# A minibinder against limonene-1,2-epoxide hydrolase

Let's begin with the surface our binder covers on this bacterial enzyme, limonene-1,2-epoxide hydrolase. It takes in a helix bearing several glutamates, nonpolar side chains on neighboring strands, and a stretch near the C-terminus.

Here is the target: MSNSDVITAFCEAWAERDLDKIMDFFTDDAVYHNIPVDPASVGKEEIRAVIESFTAAPQSIEFKVHHQAESSDGVVMNERTDVFRIGDGAIQLRVMGTFELTDGKISAWRDYFDMQQYMNQLPQQGQSS

And here is the starting binder, 68 residues long: SPMSPEELEEDRRERIRDAILISAYPYLLLPEEEAVELLKEVFERNGFEVTDEALREFIRSLREIKSQ

A model of the two together, with the target as the first chain:
């Protein structure tokens, strides 16, 4: 199974919203960083807390991969739209992701996205339905 | 200079709490009381006790940040 195939399966696993399955893709000492938001999450315990927080509210999650490539040294990069459907609304985040793998597991994951685009999808103070 | 085992555990717990809070923006798409209920469950599963009022204040603060 190529590193690219592992990342395809990782992105698909989010649709099940199964935290244990998602966490099985990581090395014990993995680093996960949403680049616009410091600090990075280091190790499975911190990563689990972040992913649990992301998966608790949505009724559906889809990582729509548009393009994916693998470098000669095994780094996987993809362009995605990550869709989180929550209540009557949704967040659609345009992302470039970089994935470093060790022995077929994610050892580093960096997502690059426009923080303003993300914030603009959230309701404002006093906004109703 | 190296942290004791107790200090290391406290630091780990603080980083976990902060990771949950940083990830909470999507909860703004829910009615406030539903958001409070779900976020409380996430905190409790991670070993933290939080009050509904503290979570309401936090969620309201996130809405104010968006207006910036």
């Amino acid at each position: 199974m190529s590193n690219s195939d592992v990342i395809t399966a990782f992105c698909e696993a989010w649709a099940e919203r199964d935290l244990d399955k998602i966490m099985d893709f990581f090395t014990d000492d993995a680093v996960y960083h949403n680049i616009p938001v410091d600090p990075a999450s280091v190790g499975k315990e911190e990563i689990r807390a972040v992913i649990e927080s992301f998966t608790a509210a949505p009724q559906s999650i889809e990582f729509k991969v548009h393009h994916q490539a693998e470098s000669s040294d095994g780094v996987v990069m993809n362009e995605r739209t990550d869709v989180f459907r929550i209540g009557d609304g949704a967040i659609q985040l345009r992302v470039m992701g970089t994935f470093e793998l060790t022995d077929g597991k994610i050892s580093a994951w960096r997502d690059y996205f426009d923080m303003q685009q993300y914030m603009n999808q959230l309701p404002q103070q006093g906004q109703s339905s | 200079s190296p942290m004791s085992p107790e200090e290391l555990e406290e630091d780990r717990r603080e980083r976990i709490r902060d990771a949950i809070l940083i990830s909470a923006y999507p909860y703004l798409l829910l009615p406030e009381e539903e958001a409070v209920e779900l976020l409380k469950e996430v905190f409790e599963r991670n070993g933290f006790e939080v009050t509904d009022e503290a979570l309401r204040e936090f969620i309201r603060s996130l809405r104010e940040i968006k207006s910036q």

The binder's first helix makes most of the contacts, reaching from target Glu45 and Glu46 across to Ile86, Ile91 and Leu122. Its second helix meets target Glu52, and its third lies by the target's tail.

Every structure and outcome you'll meet is a computer prediction, with no laboratory measurement behind it. Each trial mutates the best binder so far, which we'll call the parent.

## Trial 1: P26T/L38F

With P26T/L38F, predicted affinity falls. In the first helix, Thr26 keeps proline's contact with target Ile91, adding Phe54 and a backbone hydrogen bond to Tyr118. In the second, Phe38 reaches target Ala56 as well as Ala57. But binder Leu28 and Leu29 both lose target Pro123, which may outweigh those gains.

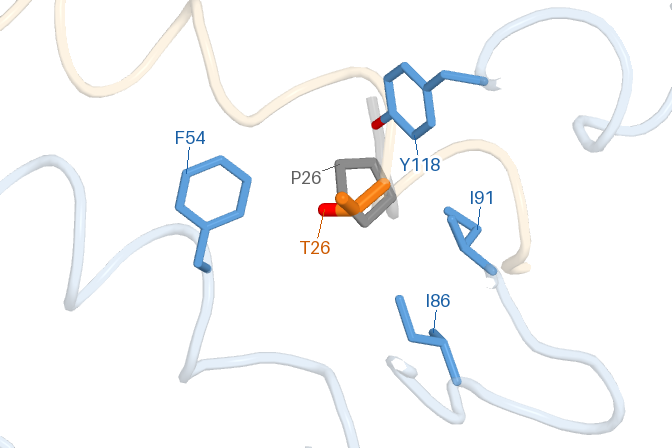
P26T near target Phe54, Ile86, Ile91 and Tyr118, with the old side chain gray, the new one orange and target residues blue. These views use one predicted model apiece and draw its polar contacts as dashes; the text counts only contacts that most of the models share.

## Trial 2: I16V

I16V leaves predicted binding essentially unchanged. Valine rests against target Glu45 and Glu46 just as isoleucine does, so the extra carbon seems dispensable. We keep the parent.

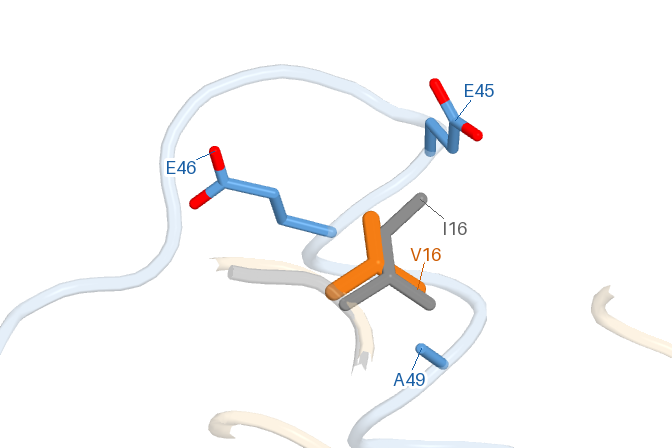
I16V beside target Glu45, Glu46 and Ala49.

## Trial 3: I16Y/S23V

Predicted affinity falls sharply with I16Y/S23V, and the binder finds no reliable placement. In the parent, Ile16 lies against the target's glutamates and Ser23 against target Phe54. Both replacements are bulkier, so crowding is plausible at either site.

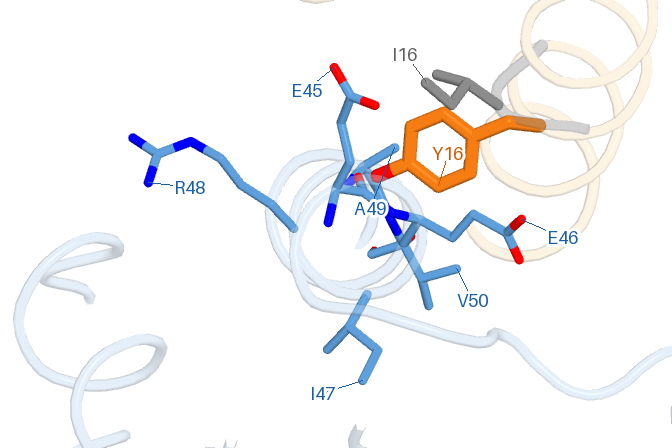
I16Y, laid onto the parent's pose, among target residues Glu45 through Val50.

## Trial 4: R15S/E64L

For R15S/E64L, predicted binding is reduced. Binder Arg15 forms a salt bridge with target Glu46, whereas short, uncharged serine hardly reaches it. Position 64, in the third helix, only grazes target Gln125 before and after. The lost charge pair is the likelier cause.

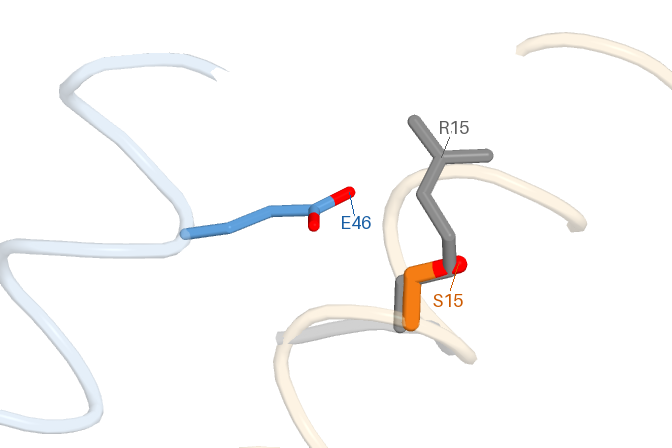
R15S next to target Glu46.

## Trial 5: Y27R/E64Q

Y27R/E64Q brings a large fall in predicted affinity, with no dependable bound structure. The parent's Tyr27 covers target Ala57 and hydrogen-bonds to the Ser53 backbone. A flexible, charged arginine may suit that spot poorly, although the peripheral Glu64 changes too.

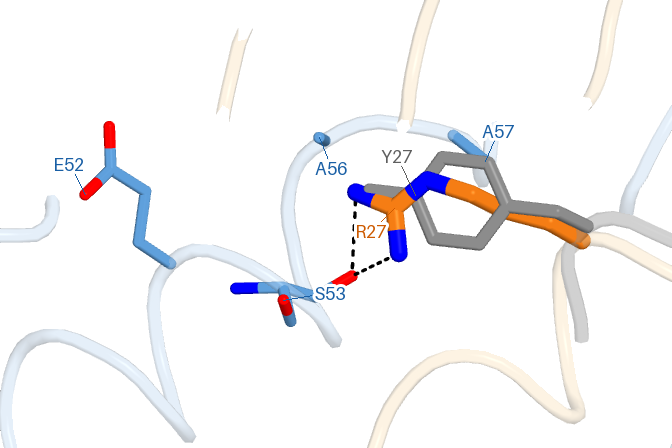
Y27R with target Glu52, Ser53, Ala56 and Ala57.

## Trial 6: A24V/L30A

Predicted binding is greatly reduced by A24V/L30A, and the docking becomes uncertain. Binder Ala24 has no consistent target contact, while Leu30, in the loop after the first helix, leans on target Ile86. Shortening that leucine could remove useful nonpolar packing, but we can't exclude an effect of the valine.

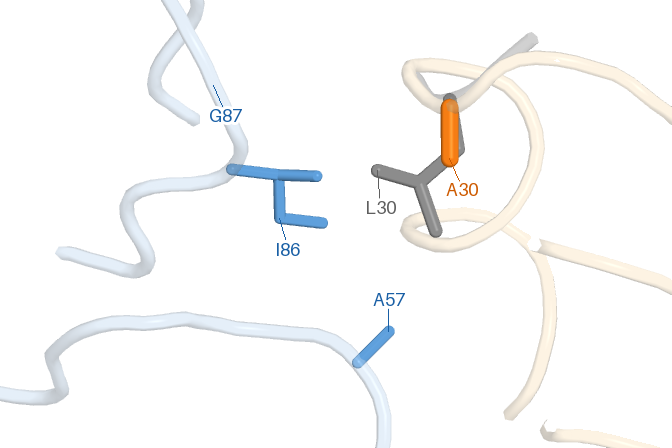
L30A near target Ala57, Ile86 and Gly87.

## Trial 7: Y27W

With Y27W alone, predicted affinity falls. Tryptophan retains the hydrogen bond to the target's Ser53 backbone and spreads over Ser53, Ala56 and Ala57. Its neighbors shift, though: binder Tyr25, Pro26 and Leu28 gain little and lose target Leu122, Ile91 and Pro123, respectively. The larger ring may unsettle their fit.

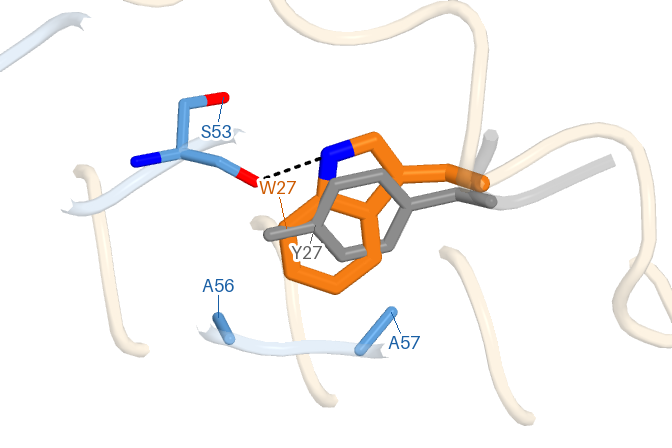
Y27W against target Ser53, Ala56 and Ala57.

## Trial 8: A19M/Y27A

Predicted affinity falls steeply for A19M/Y27A, and no convincing complex emerges. Binder Ala19 sits just within reach of target Glu46 and Val50, where methionine might not fit. Alanine at 27 strips away the ring covering target Ala57. Either could be responsible.

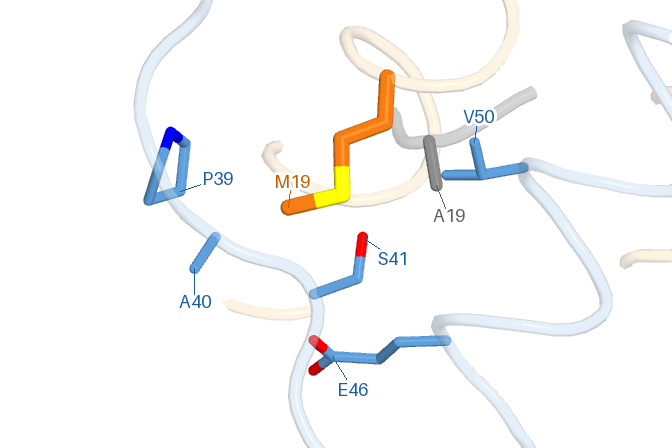
A19M near target Pro39, Ala40, Ser41, Glu46 and Val50.

## Trial 9: E64D

After E64D, predicted binding is about the same. The shorter side chain keeps its negative charge and still just brushes target Gln125, as you might expect at an interface's edge. The parent stays.

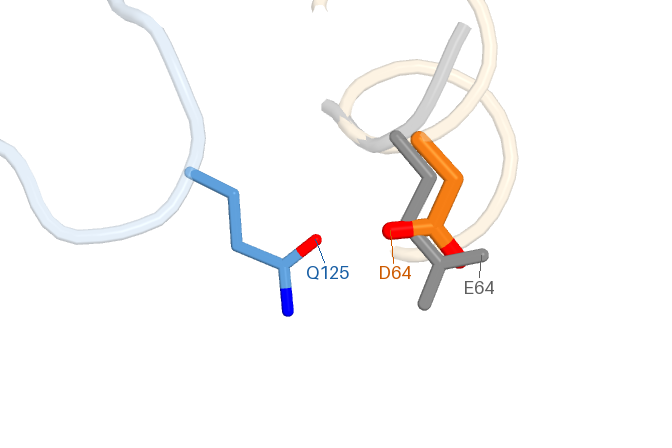
E64D beside target Gln125.

## Trial 10: L30N

L30N makes predicted affinity fall dramatically, leaving the binder's position unresolved. Asparagine is roughly leucine's size but polar, a poor partner for target Ile86. Together with the alanine variant, this suggests that position 30 needs a substantial nonpolar side chain.

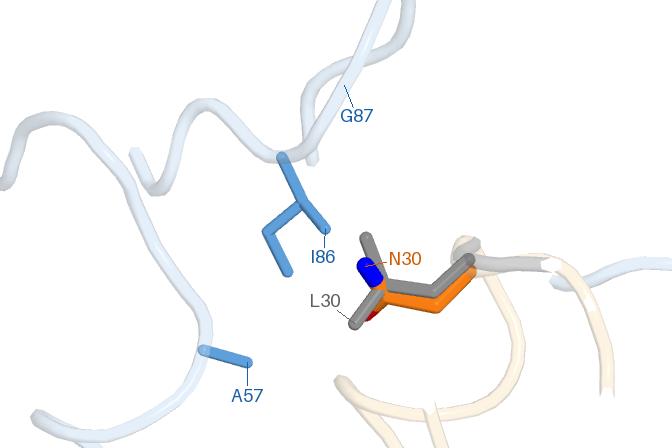
L30N near target Ala57, Ile86 and Gly87.

## Trial 11: I20Y/L28P

With I20Y/L28P, predicted binding is severely reduced, and again there is no trustworthy placement. Binder Ile20 rests on target Ala49, and Leu28 on target Leu122 and Pro123. Tyrosine may crowd the first site, while proline removes leucine's reach and could distort the helix.

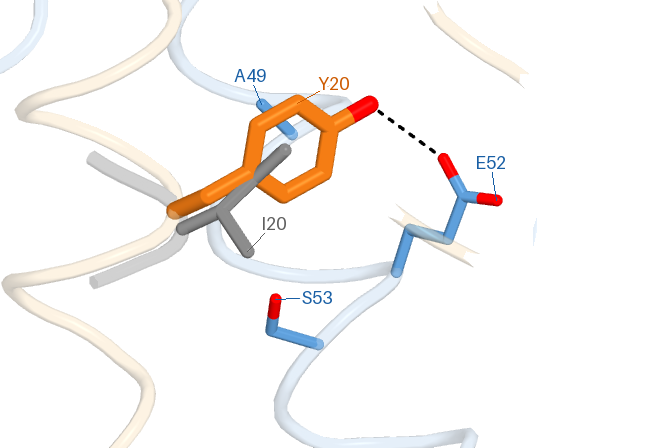
I20Y with target Ala49, Glu52 and Ser53.

## Trial 12: K66A

Predicted affinity rises with K66A. In the third helix, Lys66 touches target Met119, Asn120, Leu122 and Gln124 and hydrogen-bonds to the Leu122 backbone. Alanine keeps only the packing against Leu122, but binder Ser67 now meets target Gln125 and hydrogen-bonds to its backbone. Perhaps removing the long lysine lets the target's tail settle differently. This becomes our parent.

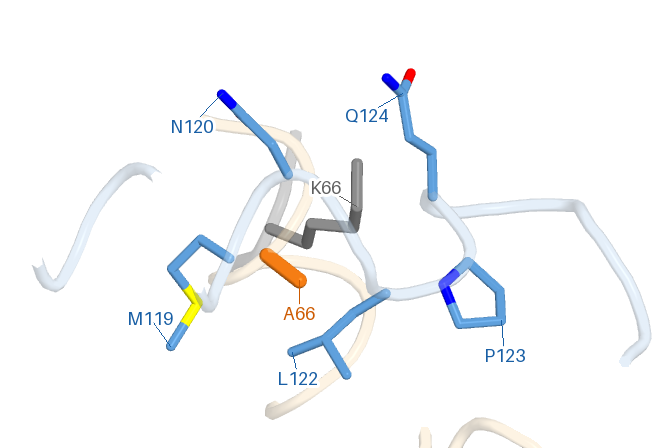
K66A alongside target Met119, Asn120, Leu122, Pro123 and Gln124.

## Trial 13: I16V

On the new parent, I16V leaves predicted binding much as it was. Isoleucine here touches target Glu45, and valine touches Glu46 as well, with no evident benefit. Ile16 stays.

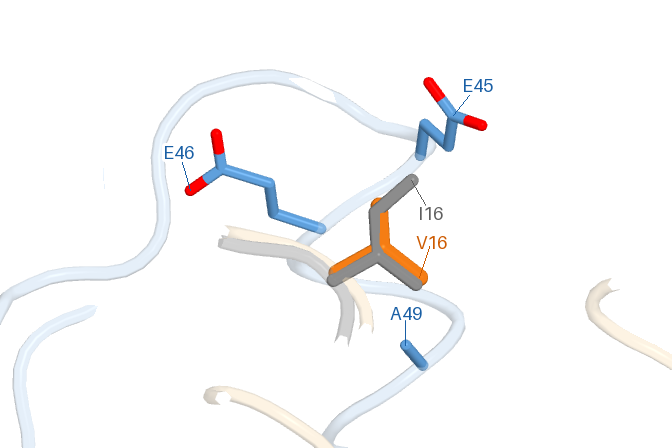
I16V beside target Glu45, Glu46 and Ala49.

## Trial 14: S23G

With S23G, predicted binding is improved. Serine's contact with target Phe54 gives way to a hydrogen bond from the glycine backbone to target Ser53. Binder Asp18 gains target Pro39, while Ile16 and Ala19 gain Glu46. Losing the side chain probably lets the first helix sit closer, which would also fit the result of the valine-containing variant. We carry Gly23 forward.

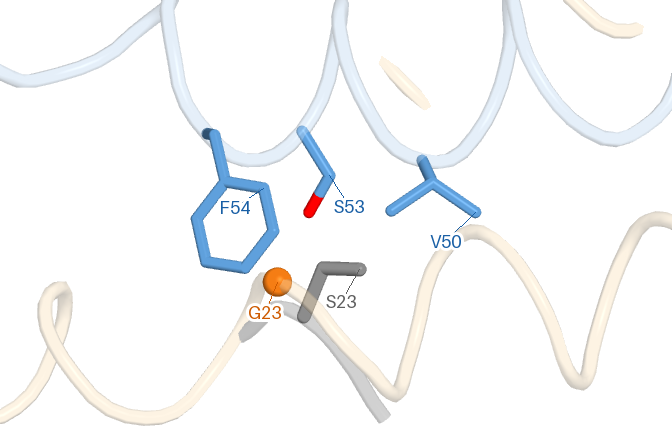
S23G facing target Val50, Ser53 and Phe54.

## Trial 15: Y27F/R45D

Predicted affinity rises for Y27F/R45D. Without the hydroxyl, Phe27 gives up the hydrogen bond to target Ser53 and lies across Ser53, Ala56 and Ala57. Binder Leu29 gains target Gly89, and Leu30 gains Ala57.

In the second helix, binder Asp45 replaces a salt bridge to target Glu52 with a close approach of like charges, normally unfavorable. Better nonpolar packing may compensate, but we can't assign credit separately. Both mutations enter the parent.

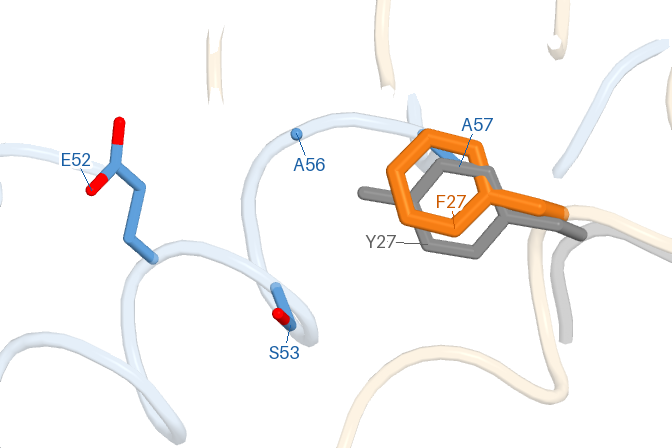
Y27F with target Glu52, Ser53, Ala56 and Ala57.

## Trial 16: F27W

F27W causes a steep fall in predicted affinity. Tryptophan covers the same target residues and restores the hydrogen bond to the Ser53 backbone. Yet despite some new contacts, binder Tyr25 again loses target Leu122, Ile22 loses Val50, and Arg15 loses its hydrogen bond to the Ala40 backbone. The ring seems too large for the surrounding fit.

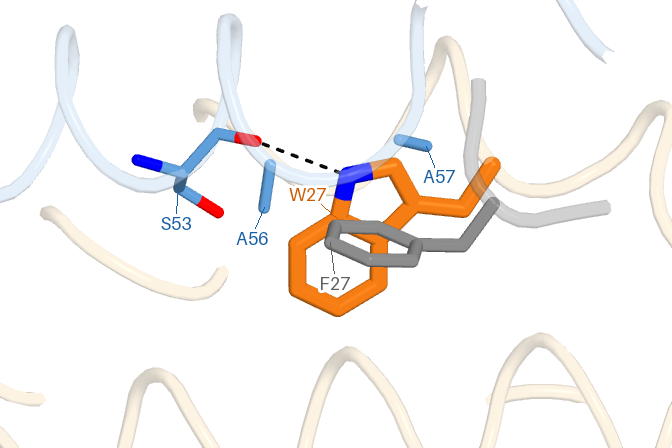
F27W against target Ser53, Ala56 and Ala57.

## Trial 17: D18N/A66L

Predicted binding is reduced with D18N/A66L. Binder Asn18 loses aspartate's contact with target Pro39, while Leu66 adds target Met119 to Leu122. Binder Ala19 and Ile22 also leave target Val50. A small residue may suit position 66 best, but the mutation at 18 clouds that reading.

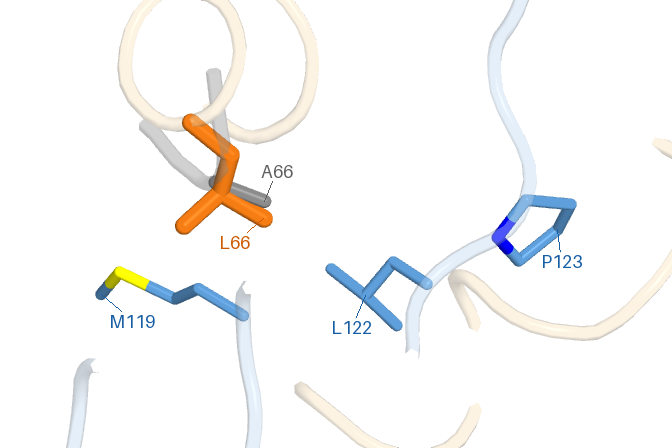
A66L near target Met119, Leu122 and Pro123.

## Trial 18: D18T/E32I

With D18T/E32I, predicted affinity falls. Binder Thr18 still touches target Pro39, and position 32, in the second helix, makes no lasting target contact either way. Contacts with target Val50 and between binder Tyr25 and target Leu122 disappear, though the mutated residues' own contacts don't explain why.

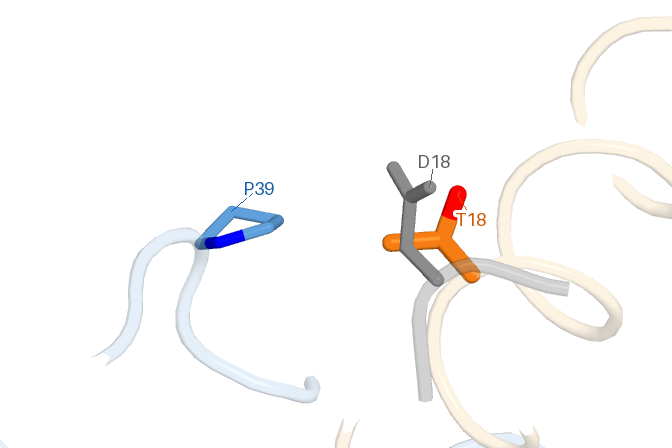
D18T next to target Pro39.

## Trial 19: L29D

For L29D, predicted binding is drastically reduced. Binder Leu29 nestles among target Ile86, Gly89, Ala90, Ile91, Leu122 and Pro123. Aspartate retains only the isoleucines, and the binder shifts on the target. Burying a charge in this nonpolar pocket is probably costly.

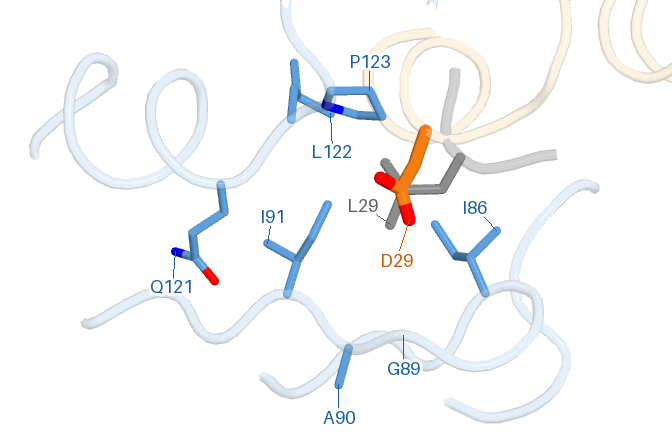
L29D among target Ile86, Gly89, Ala90, Ile91, Gln121, Leu122 and Pro123.

## The final design

Our best design comes from trial 15 and carries S23G/Y27F/R45D/K66A. Its predicted binding is greatly improved over the start, and its interface is modelled with confidence.

Here is its sequence: SPMSPEELEEDRRERIRDAILIGAYPFLLLPEEEAVELLKEVFEDNGFEVTDEALREFIRSLREIASQ

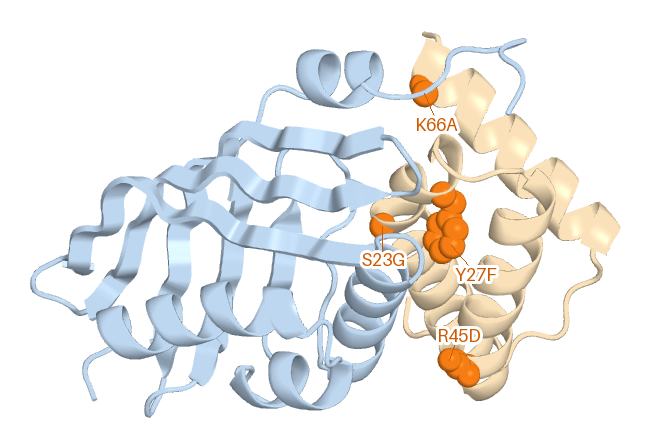
The final complex, with the target pale blue, the binder pale orange and side chains that differ from the start as orange spheres.

## What this target wants

The predictions favor a nonpolar core around the end of the binder's first helix. Leu29 fills the pocket between target Ile86, Ile91 and Leu122, with Leu30 alongside. Tyr25, Pro26 and Leu28 complete the patch, although none is mutated alone. Position 27 suits a six-membered aromatic ring over target Ala57.

They also favor small residues where the chains come close: glycine at binder position 23 and alanine at 66. At 16, isoleucine and valine serve equally. Toward the acidic end of the site, the favored design keeps Arg12 and Arg15 paired with target Glu45 and Glu46, while the salt bridge to Glu52 appears dispensable.

Finally, the predictions argue against aspartate at binder position 29, asparagine at 30 and tryptophan at 27, and, less certainly, against added bulk along the first helix's contact face. Judge a new contact by what happens to the rest of the interface.